Substitutions in a nanobody against a Micromonospora sigma factor

The surface this nanobody covers is mostly helical, with a short loop at one edge, and it mixes leucines and aromatic rings with charged side chains. It belongs to a sigma factor from Micromonospora, possibly just one domain of the protein. All structures and binding changes here are computed by a model, and none is measured in the lab.

Target: MDEDERARLAEFVGSRTPALMRVAYLLTGDRNAAEDLFQSALARTIPKWETIRHADPEGYLRVVMYREQISWWRRLHGGSATDAAPR

Starting nanobody: QVQLQESGGGLVQAGGSLRLSCAVSGSAFSNSAVDWYRQAPGKQRELVASLSIPGRANYADSVKGRFTITRDNAKNTVYLQMNSLKPEDTAVYYCHAAVIYLGPGGRVEDYWGQGTQVTVSS

Structure prediction before any mutation:
């Protein structure tokens, strides 16, 4: 990742962290868990940044966080799949 | 699009109990974090209890140990059980839902109920 790409990533993180942390908190109910979830999702995004930044990086992170936390929760609690996928 | 309907408010003597209900319309219930807020006359609205999407509860210090938030997925309803009520709990109680939408242009949307009055007499 060159310096221009790194600067763009830093700008995105600086401006969008509040909104993304809100999503992480809604998904976890715990501030520390929300920080861990967000950092995990961000780490998965960094290798793909050059591709994702031209589309919807905030939307991508929202989906990654949702799938990591909600899919894990549903699997651990043994329930059937919910009747409708989230929109 | 999402509708919230509160019920269960009323007049109760100090030390008594009430259970508030918040019915959440449609398929949005499974993807919503549902909270209870309250607002007393002349005061700012404050968070009372929250329930995250997977079901983790958090409480304001002023109600810890007295109030319990729960959900019934079969009825798409969230409850606030309020025990050991005090006159200072007197307020209009509002249900709030934050819903995560994942599709293109997806975002978090906030929805509010109309409120239900709780009055605790001494």
């Amino acid at each position: 990742m060159d310096e221009d790409e790194r600067a763009r990533l830093a700008e995105f993180v600086g401006s969008r962290t509040p909104a993304l942390m809100r999503v992480a908190y809604l998904l976890t109910g715990d501030r520390n868990a929300a920080e861990d979830l967000f950092q995990s999702a961000l780490a998965r995004t960094i290798p793909k940044w050059e591709t994702i930044r031209h589309a919807d990086p905030e939307g991508y992170l929202r989906v990654v966080m949702y799938r990591e936390q909600i899919s894990w929760w549903r699997r651990l609690h043994g329930g059937s799949a919910t009747d409708a996928a989230p929109r | 699009q999402v509708q919230l309907q509160e019920s269960g408010g009323g007049l109760v003597q100090a030390g008594g109990s009430l259970r508030l209900s918040c019915a959440v319309s449609g398929s949005a219930f499974s993807n919503s974090a549902v909270d209870w807020y309250r607002q007393a006359p002349g005061k700012q609205r404050e968070l009372v209890a929250s329930l995250s999407i997977p079901g983790r509860a958090n409480y304001a210090d002023s109600v810890k140990g007295r109030f319990t938030i729960t959900r019934d997925n079969a009825k798409n309803t969230v409850y606030l059980q309020m025990n050991s009520l005090k006159p200072e709990d007197t307020a209009v109680y509002y249900c709030h839902a934050a819903v995560i939408y994942l599709g293109p242009g997806g975002r978090v949307e906030d929805y509010w109920g109309q409120g239900t009055q709780v009055t605790v007499s001494s």

Numbering runs sequentially along each chain, without an antibody scheme. Each round alters the parent sequence, the best nanobody so far, and is compared with it. Substitutions are always in the binder, mainly in its three binding loops, CDR1 to CDR3.

Round 1. What do P54→Y in CDR2 and H96→Q in CDR3 do? Prediction: binding is greatly impaired. In the parent, P54 rests against target L27 and W73, with a backbone hydrogen bond to W73, while H96 only grazes target R22. The variant cannot be placed reliably. Tyrosine may be too bulky here, but the two effects are not separated.

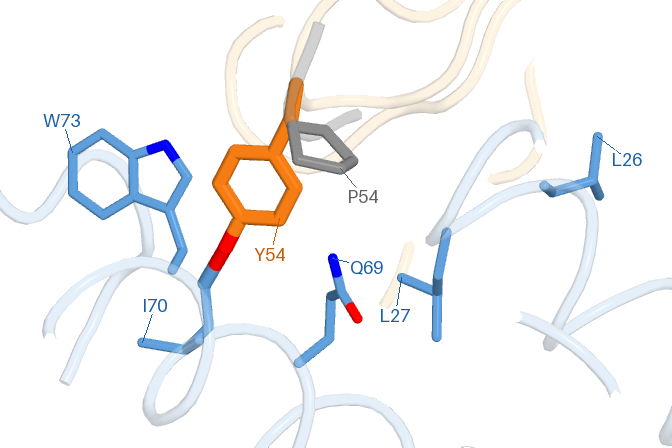
P54→Y near target L27 and W73, with the old side chain gray, the new one orange and target residues blue. In every panel, a dashed line is a polar contact in that particular model; the text goes by what most predictions agree on, which may be fewer bonds.

Round 2. How do L102→Y and D110→E fare in CDR3? Prediction: the variant ranks far lower, with no dependable binding position. L102 lies against target R62 and Y66, and D110 forms a salt bridge with target R22. Glutamate keeps the charge but reaches farther, and tyrosine needs more room, so either could spoil the fit.

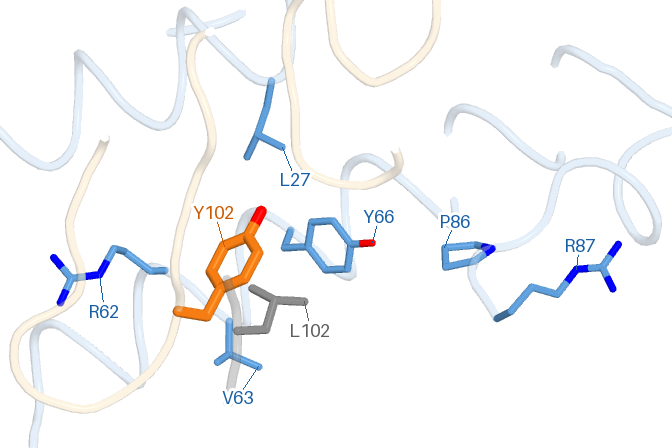
L102→Y with target R62, V63 and Y66.

Round 3. What follows from A33→G in CDR1 and G106→L in CDR3? Prediction: the modelled interaction gets much weaker. A33 brushes target L26, and the backbone of G106 hydrogen-bonds to target R62. The variant's placement is uncertain. Glycine allows backbone angles that leucine disfavors, which may matter at 106.

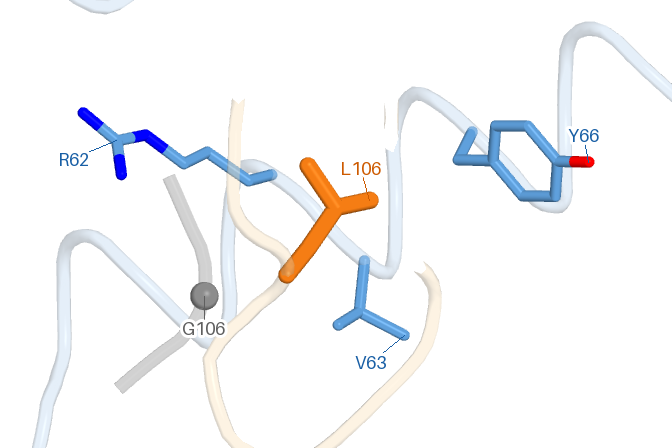
G106→L with target R62, V63 and Y66.

Round 4. What happens with I100→Q and L102→E in CDR3? Prediction: binding suffers badly, and no convincing complex emerges. In the parent, I100 covers target L26, L27 and R62, beside L102 on target R62 and Y66. Polar replacements probably suit this largely hydrophobic patch poorly.

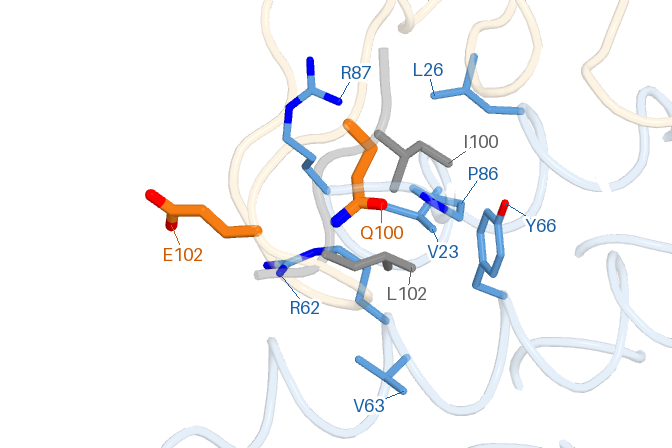
I100→Q and L102→E, laid onto the earlier design's pose, with target L26, R62 and Y66.

Round 5. How does N58→T in CDR2 do alongside G103→E in CDR3? Prediction: the pair ranks lower. N58 hydrogen-bonds to the backbone of target G29, while G103 has no lasting contact. The shorter threonine might miss that bond, though the variant's position is too uncertain to tell.

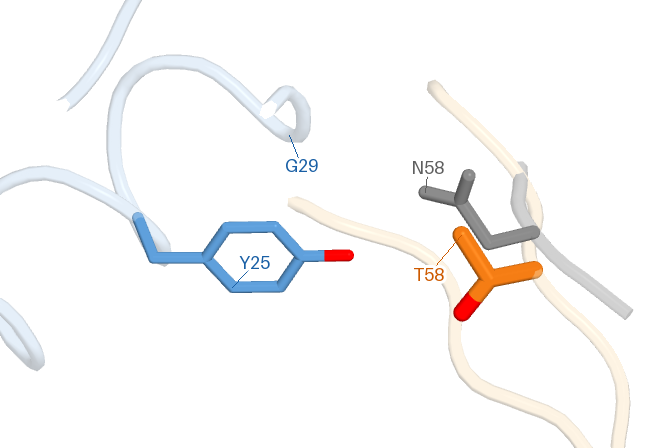
N58→T with target Y25 and G29.

Round 6. What about S52→K in CDR2 with G106→K in CDR3? Prediction: the modelled interaction weakens sharply, leaving no trustworthy arrangement. S52 sits lightly against target L26, T28 and G29, where lysine may lack room. At 106, lysine would put a positive charge near target R62.

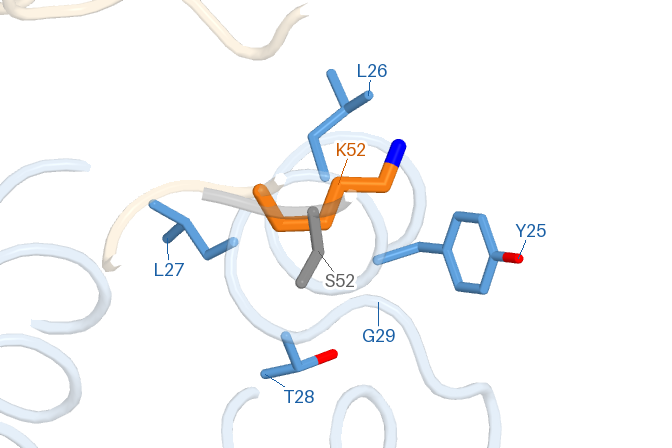
S52→K with target Y25 through G29.

Round 7. What does P54→I do in CDR2? Prediction: it improves binding, and the variant becomes the parent. Proline's contacts with target L27 and W73 give way to a backbone-to-backbone hydrogen bond with L27 and packing against target T28, Q69 and W73. Binder A33 also settles onto target L26, and binder I53 onto target L27. Isoleucine has the backbone NH that proline lacks and is less bulky than tyrosine, which may explain its fit.

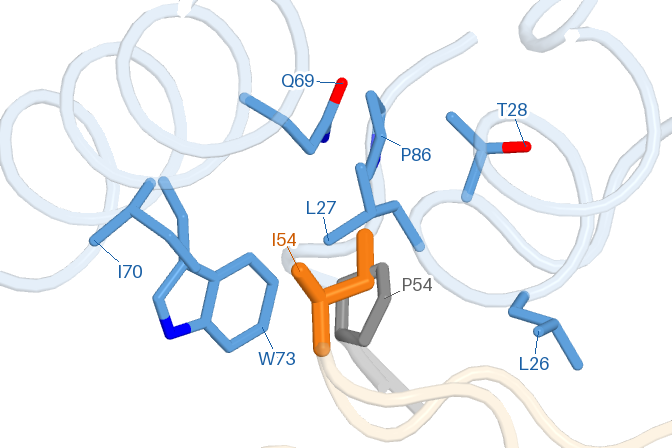
P54→I with target L27, T28, Q69 and W73.

Round 8. What is the effect of R56→N in CDR2? Prediction: the ranking is essentially unchanged, so the parent stays. R56 lies along target G29 and D30. Asparagine keeps the G29 contact and hydrogen-bonds to the backbone of target T28, apparently an even trade.

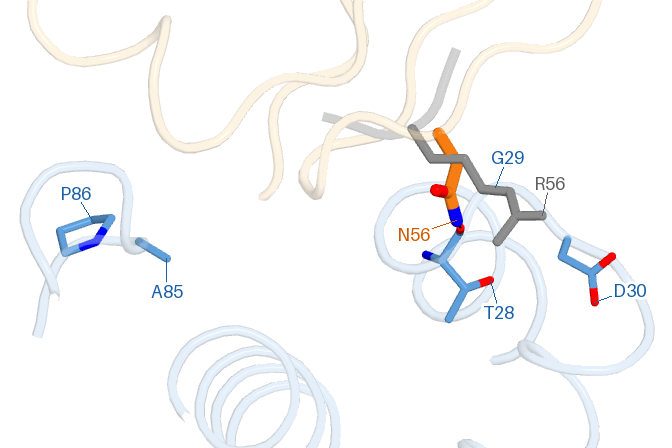
R56→N with target T28, G29 and D30.

Round 9. How does R56→N fare with G105→R in CDR3? Prediction: the variant ranks far lower and cannot be positioned with confidence. G105 has no steady contact to lose. Since R56→N alone is neutral, suspicion falls on the new arginine.

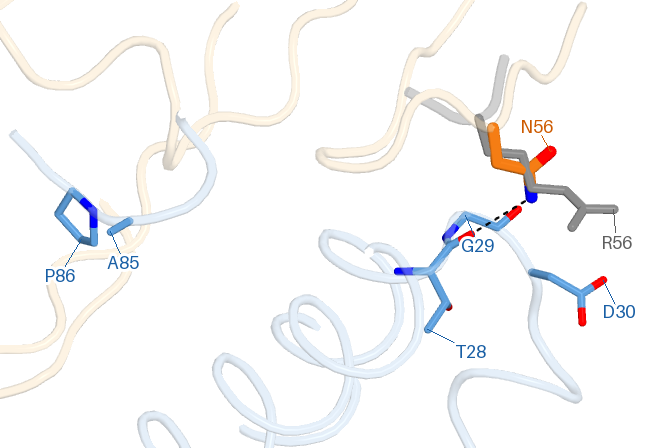
R56→N with target T28, G29 and D30.

Round 10. What comes of N31→L in CDR1 and Y101→N in CDR3? Prediction: binding is strongly impaired. Leucine still touches target Y66 but cannot make the hydrogen bond that N31 does. Y101 only skims target R62, whereas N101 bonds to it through the backbone, and binder I100 loses its R62 contact. Binder G105 gains a bond to target D56 and binder V108 meets target R22, but these apparently fail to compensate.

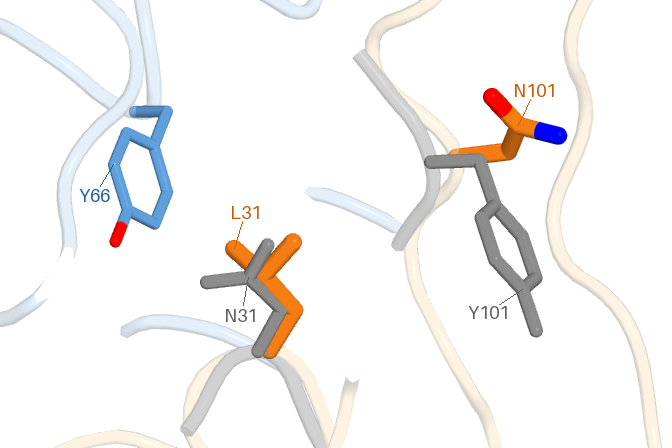
N31→L and Y101→N with target Y66.

Round 11. What does G105→R do alone? Prediction: the modelled interaction gets far weaker, with no reliable placement. This substitution is therefore enough to account for round 9. The contacts offer no explanation, but the loop may need glycine's flexibility.

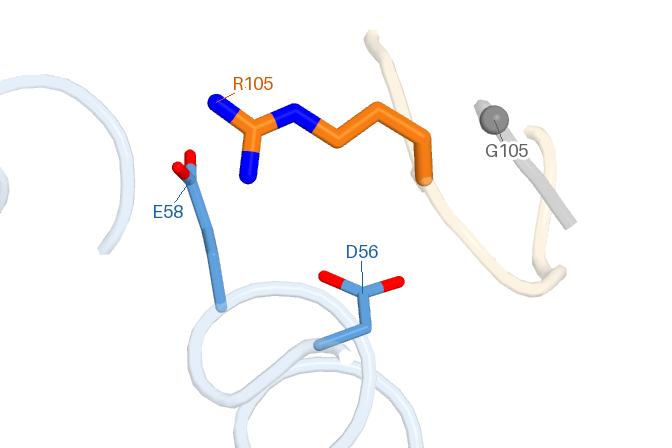
G105→R with target D56 and E58.

Round 12. What if L102→P accompanies G105→R? Prediction: the pair ranks far below the parent. L102 spans target R62, V63 and Y66, while proline reaches only V63, and binder I100 slips off target R62. The previously free position 105 now just grazes target D56. Given round 11, proline's share of the loss is unclear.

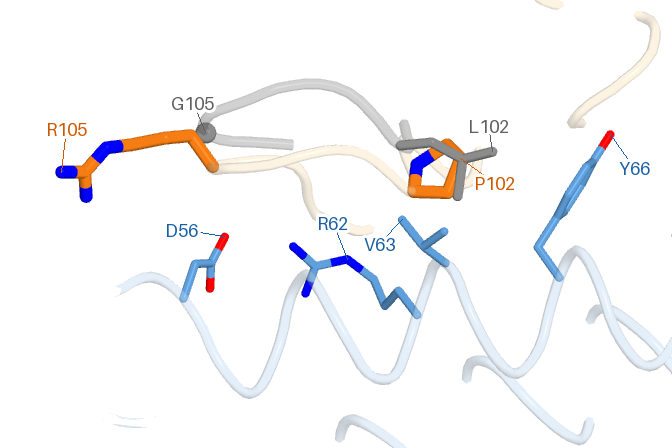
L102→P and G105→R with target D56, R62, V63 and Y66.

Round 13. How does R56→N combine with A98→W in CDR3? Prediction: the ranking holds about level, and the parent is kept. The nanobody, however, binds differently in the model. Position 98 leaves target L26 for A43 and I46, and position 56 leaves target G29 and D30 to hydrogen-bond with target R44, E68 and W72. Tryptophan may be too large for alanine's place on L26.

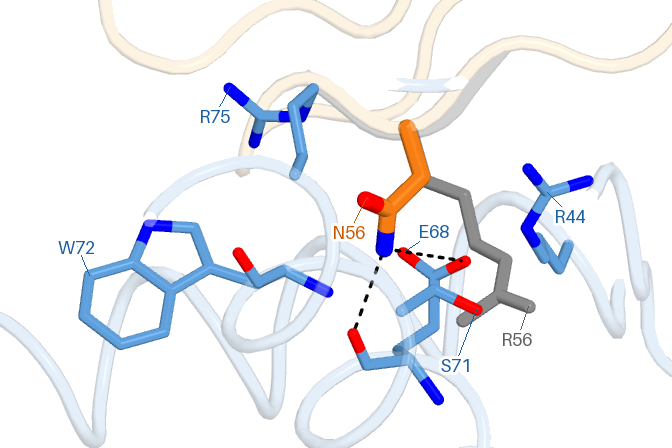
R56→N, with the old binder laid onto the new pose, near target R44, E68, S71 and W72.

Round 14. What do I53→V in CDR2 and R107→E in CDR3 achieve? Prediction: the modelled interaction gets stronger, and both are carried forward. Valine keeps the backbone pairing with target L26 and the contact with L27, but no longer packs against L26. Position 107 grazes target R62 before and after. Swapping a positive charge for a negative one near that arginine plausibly helps, though neither substitution is tested alone.

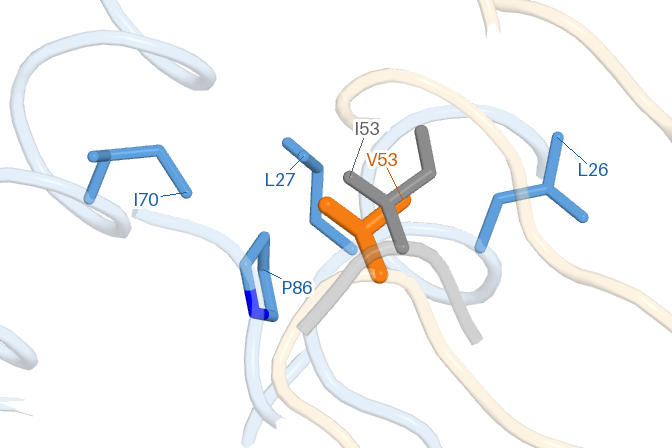
I53→V with target L26, L27 and I70.

Round 15. How do L51→R and S52→A fare in CDR2? Prediction: there is no appreciable change in binding, and neither is kept. Position 51 stays clear of the target. Alanine trades serine's light contacts along target Y25 to G29 for packing on T28. Binder I54 leaves target T28 and gains contacts with target Y66, Q69 and I70, so the shifts seem to balance.

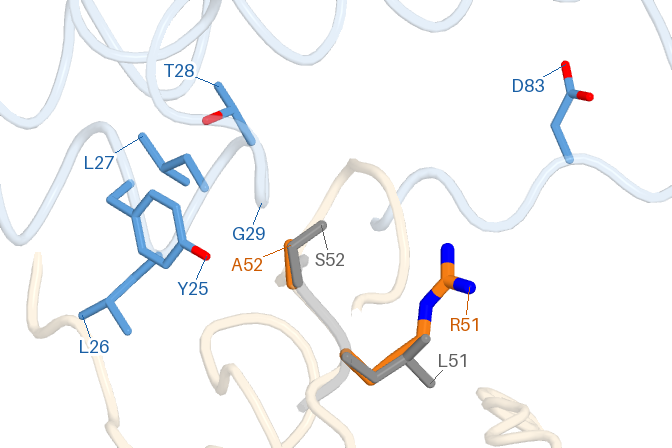
S52→A and L51→R with target Y25 through G29.

Round 16. What does L102→P do by itself? Prediction: it impairs binding. Of leucine's partners, target R62, V63 and Y66, proline retains only Y66, although binder N58 gains a hydrogen bond to target Y25. Proline's compact ring probably covers too little of the helix, and may also constrain the loop.

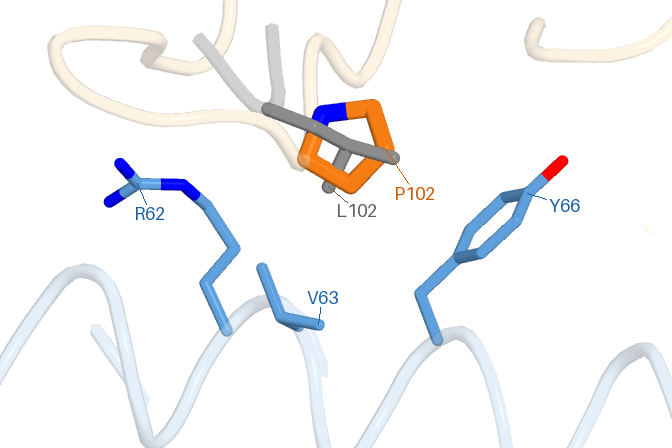
L102→P with target R62, V63 and Y66.

Round 17. What results from I54→P and L102→I? Prediction: the variant ranks much lower. P54 touches target L27, I70 and W73 but lacks the backbone bond to L27, reversing round 7. I102 keeps target Y66 and loses R62 and V63, hinting that leucine's shape matters as well as its hydrophobicity.

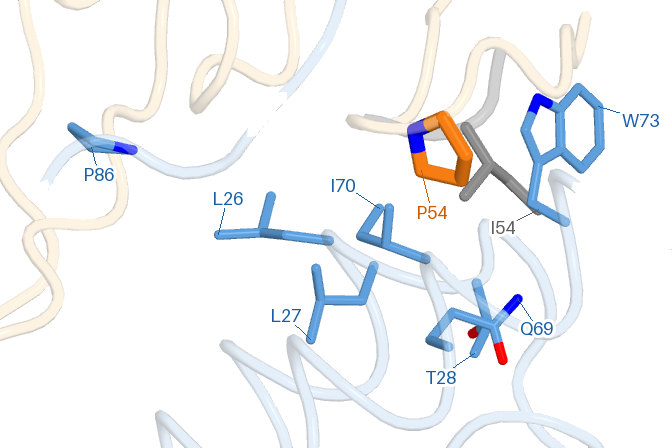
I54→P with target L27, T28, Q69, I70 and W73.

Round 18. What happens with S30→P in CDR1 and P104→R in CDR3? Prediction: binding improves, and both are kept. Position 30 loses a faint contact with target Y66, while 104 gains one with target R62. Binder N58 adds a hydrogen bond to target Y25 and binder G105 a backbone bond to target R62, though binder I100 leaves target L26. The gain may come indirectly from loop shape, and neither substitution can be credited alone.

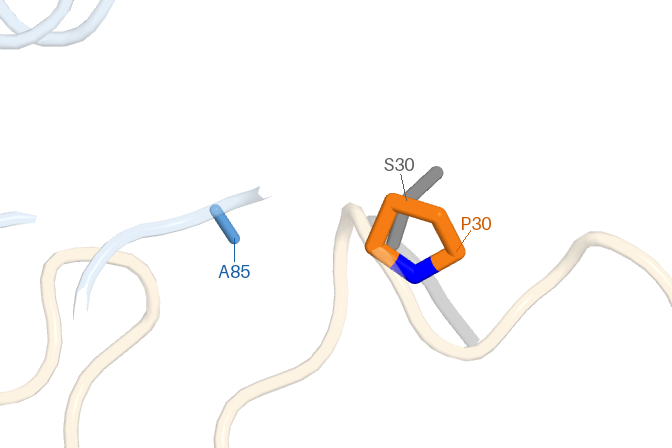
S30→P with target A85.

The best design overall comes from round 18 and carries S30→P, I53→V, P54→I, P104→R and R107→E. It ranks far higher than the start, and its interface is predicted with confidence.

Final nanobody: QVQLQESGGGLVQAGGSLRLSCAVSGSAFPNSAVDWYRQAPGKQRELVASLSVIGRANYADSVKGRFTITRDNAKNTVYLQMNSLKPEDTAVYYCHAAVIYLGRGGEVEDYWGQGTQVTVSS

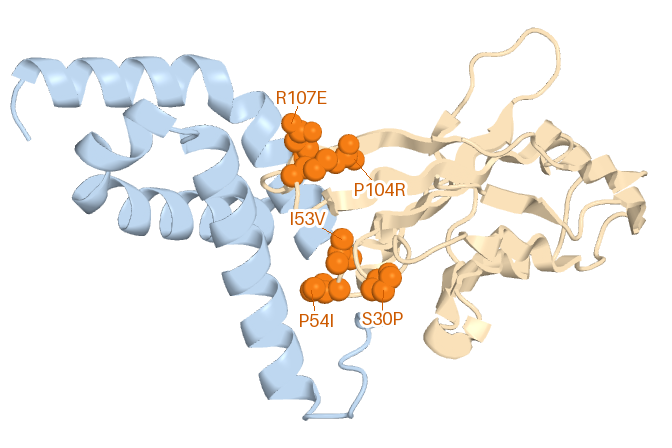
The whole final complex, with the target pale blue, the binder pale orange and side chains that differ from the start as orange spheres.

The predictions favor a binder that pairs its CDR2 backbone with target L26 and L27, using medium, branched hydrophobic residues at 53 and 54, with I54 reaching target W73. Binder A33, A98, I100 and V108 add nonpolar cover over the same two leucines. Target Y66 is best served by leucine at 102 and a hydrogen-bonding asparagine at 31. Glycines at 105 and 106 offer backbone bonds to target R62. Around the edge, binder D110 pairs with target R22, N58 bonds to target Y25 and G29, and R56 pairs with target D30, though asparagine at 56 does about as well in the earlier parent tested.

The clearest things to avoid, by prediction, are proline at 54 or 102 and arginine at 105. Polar residues at 100 and 102, large ones at 52, 54 or 106, and loss of the N31 hydrogen bond also look unfavorable, but that evidence comes only from paired substitutions.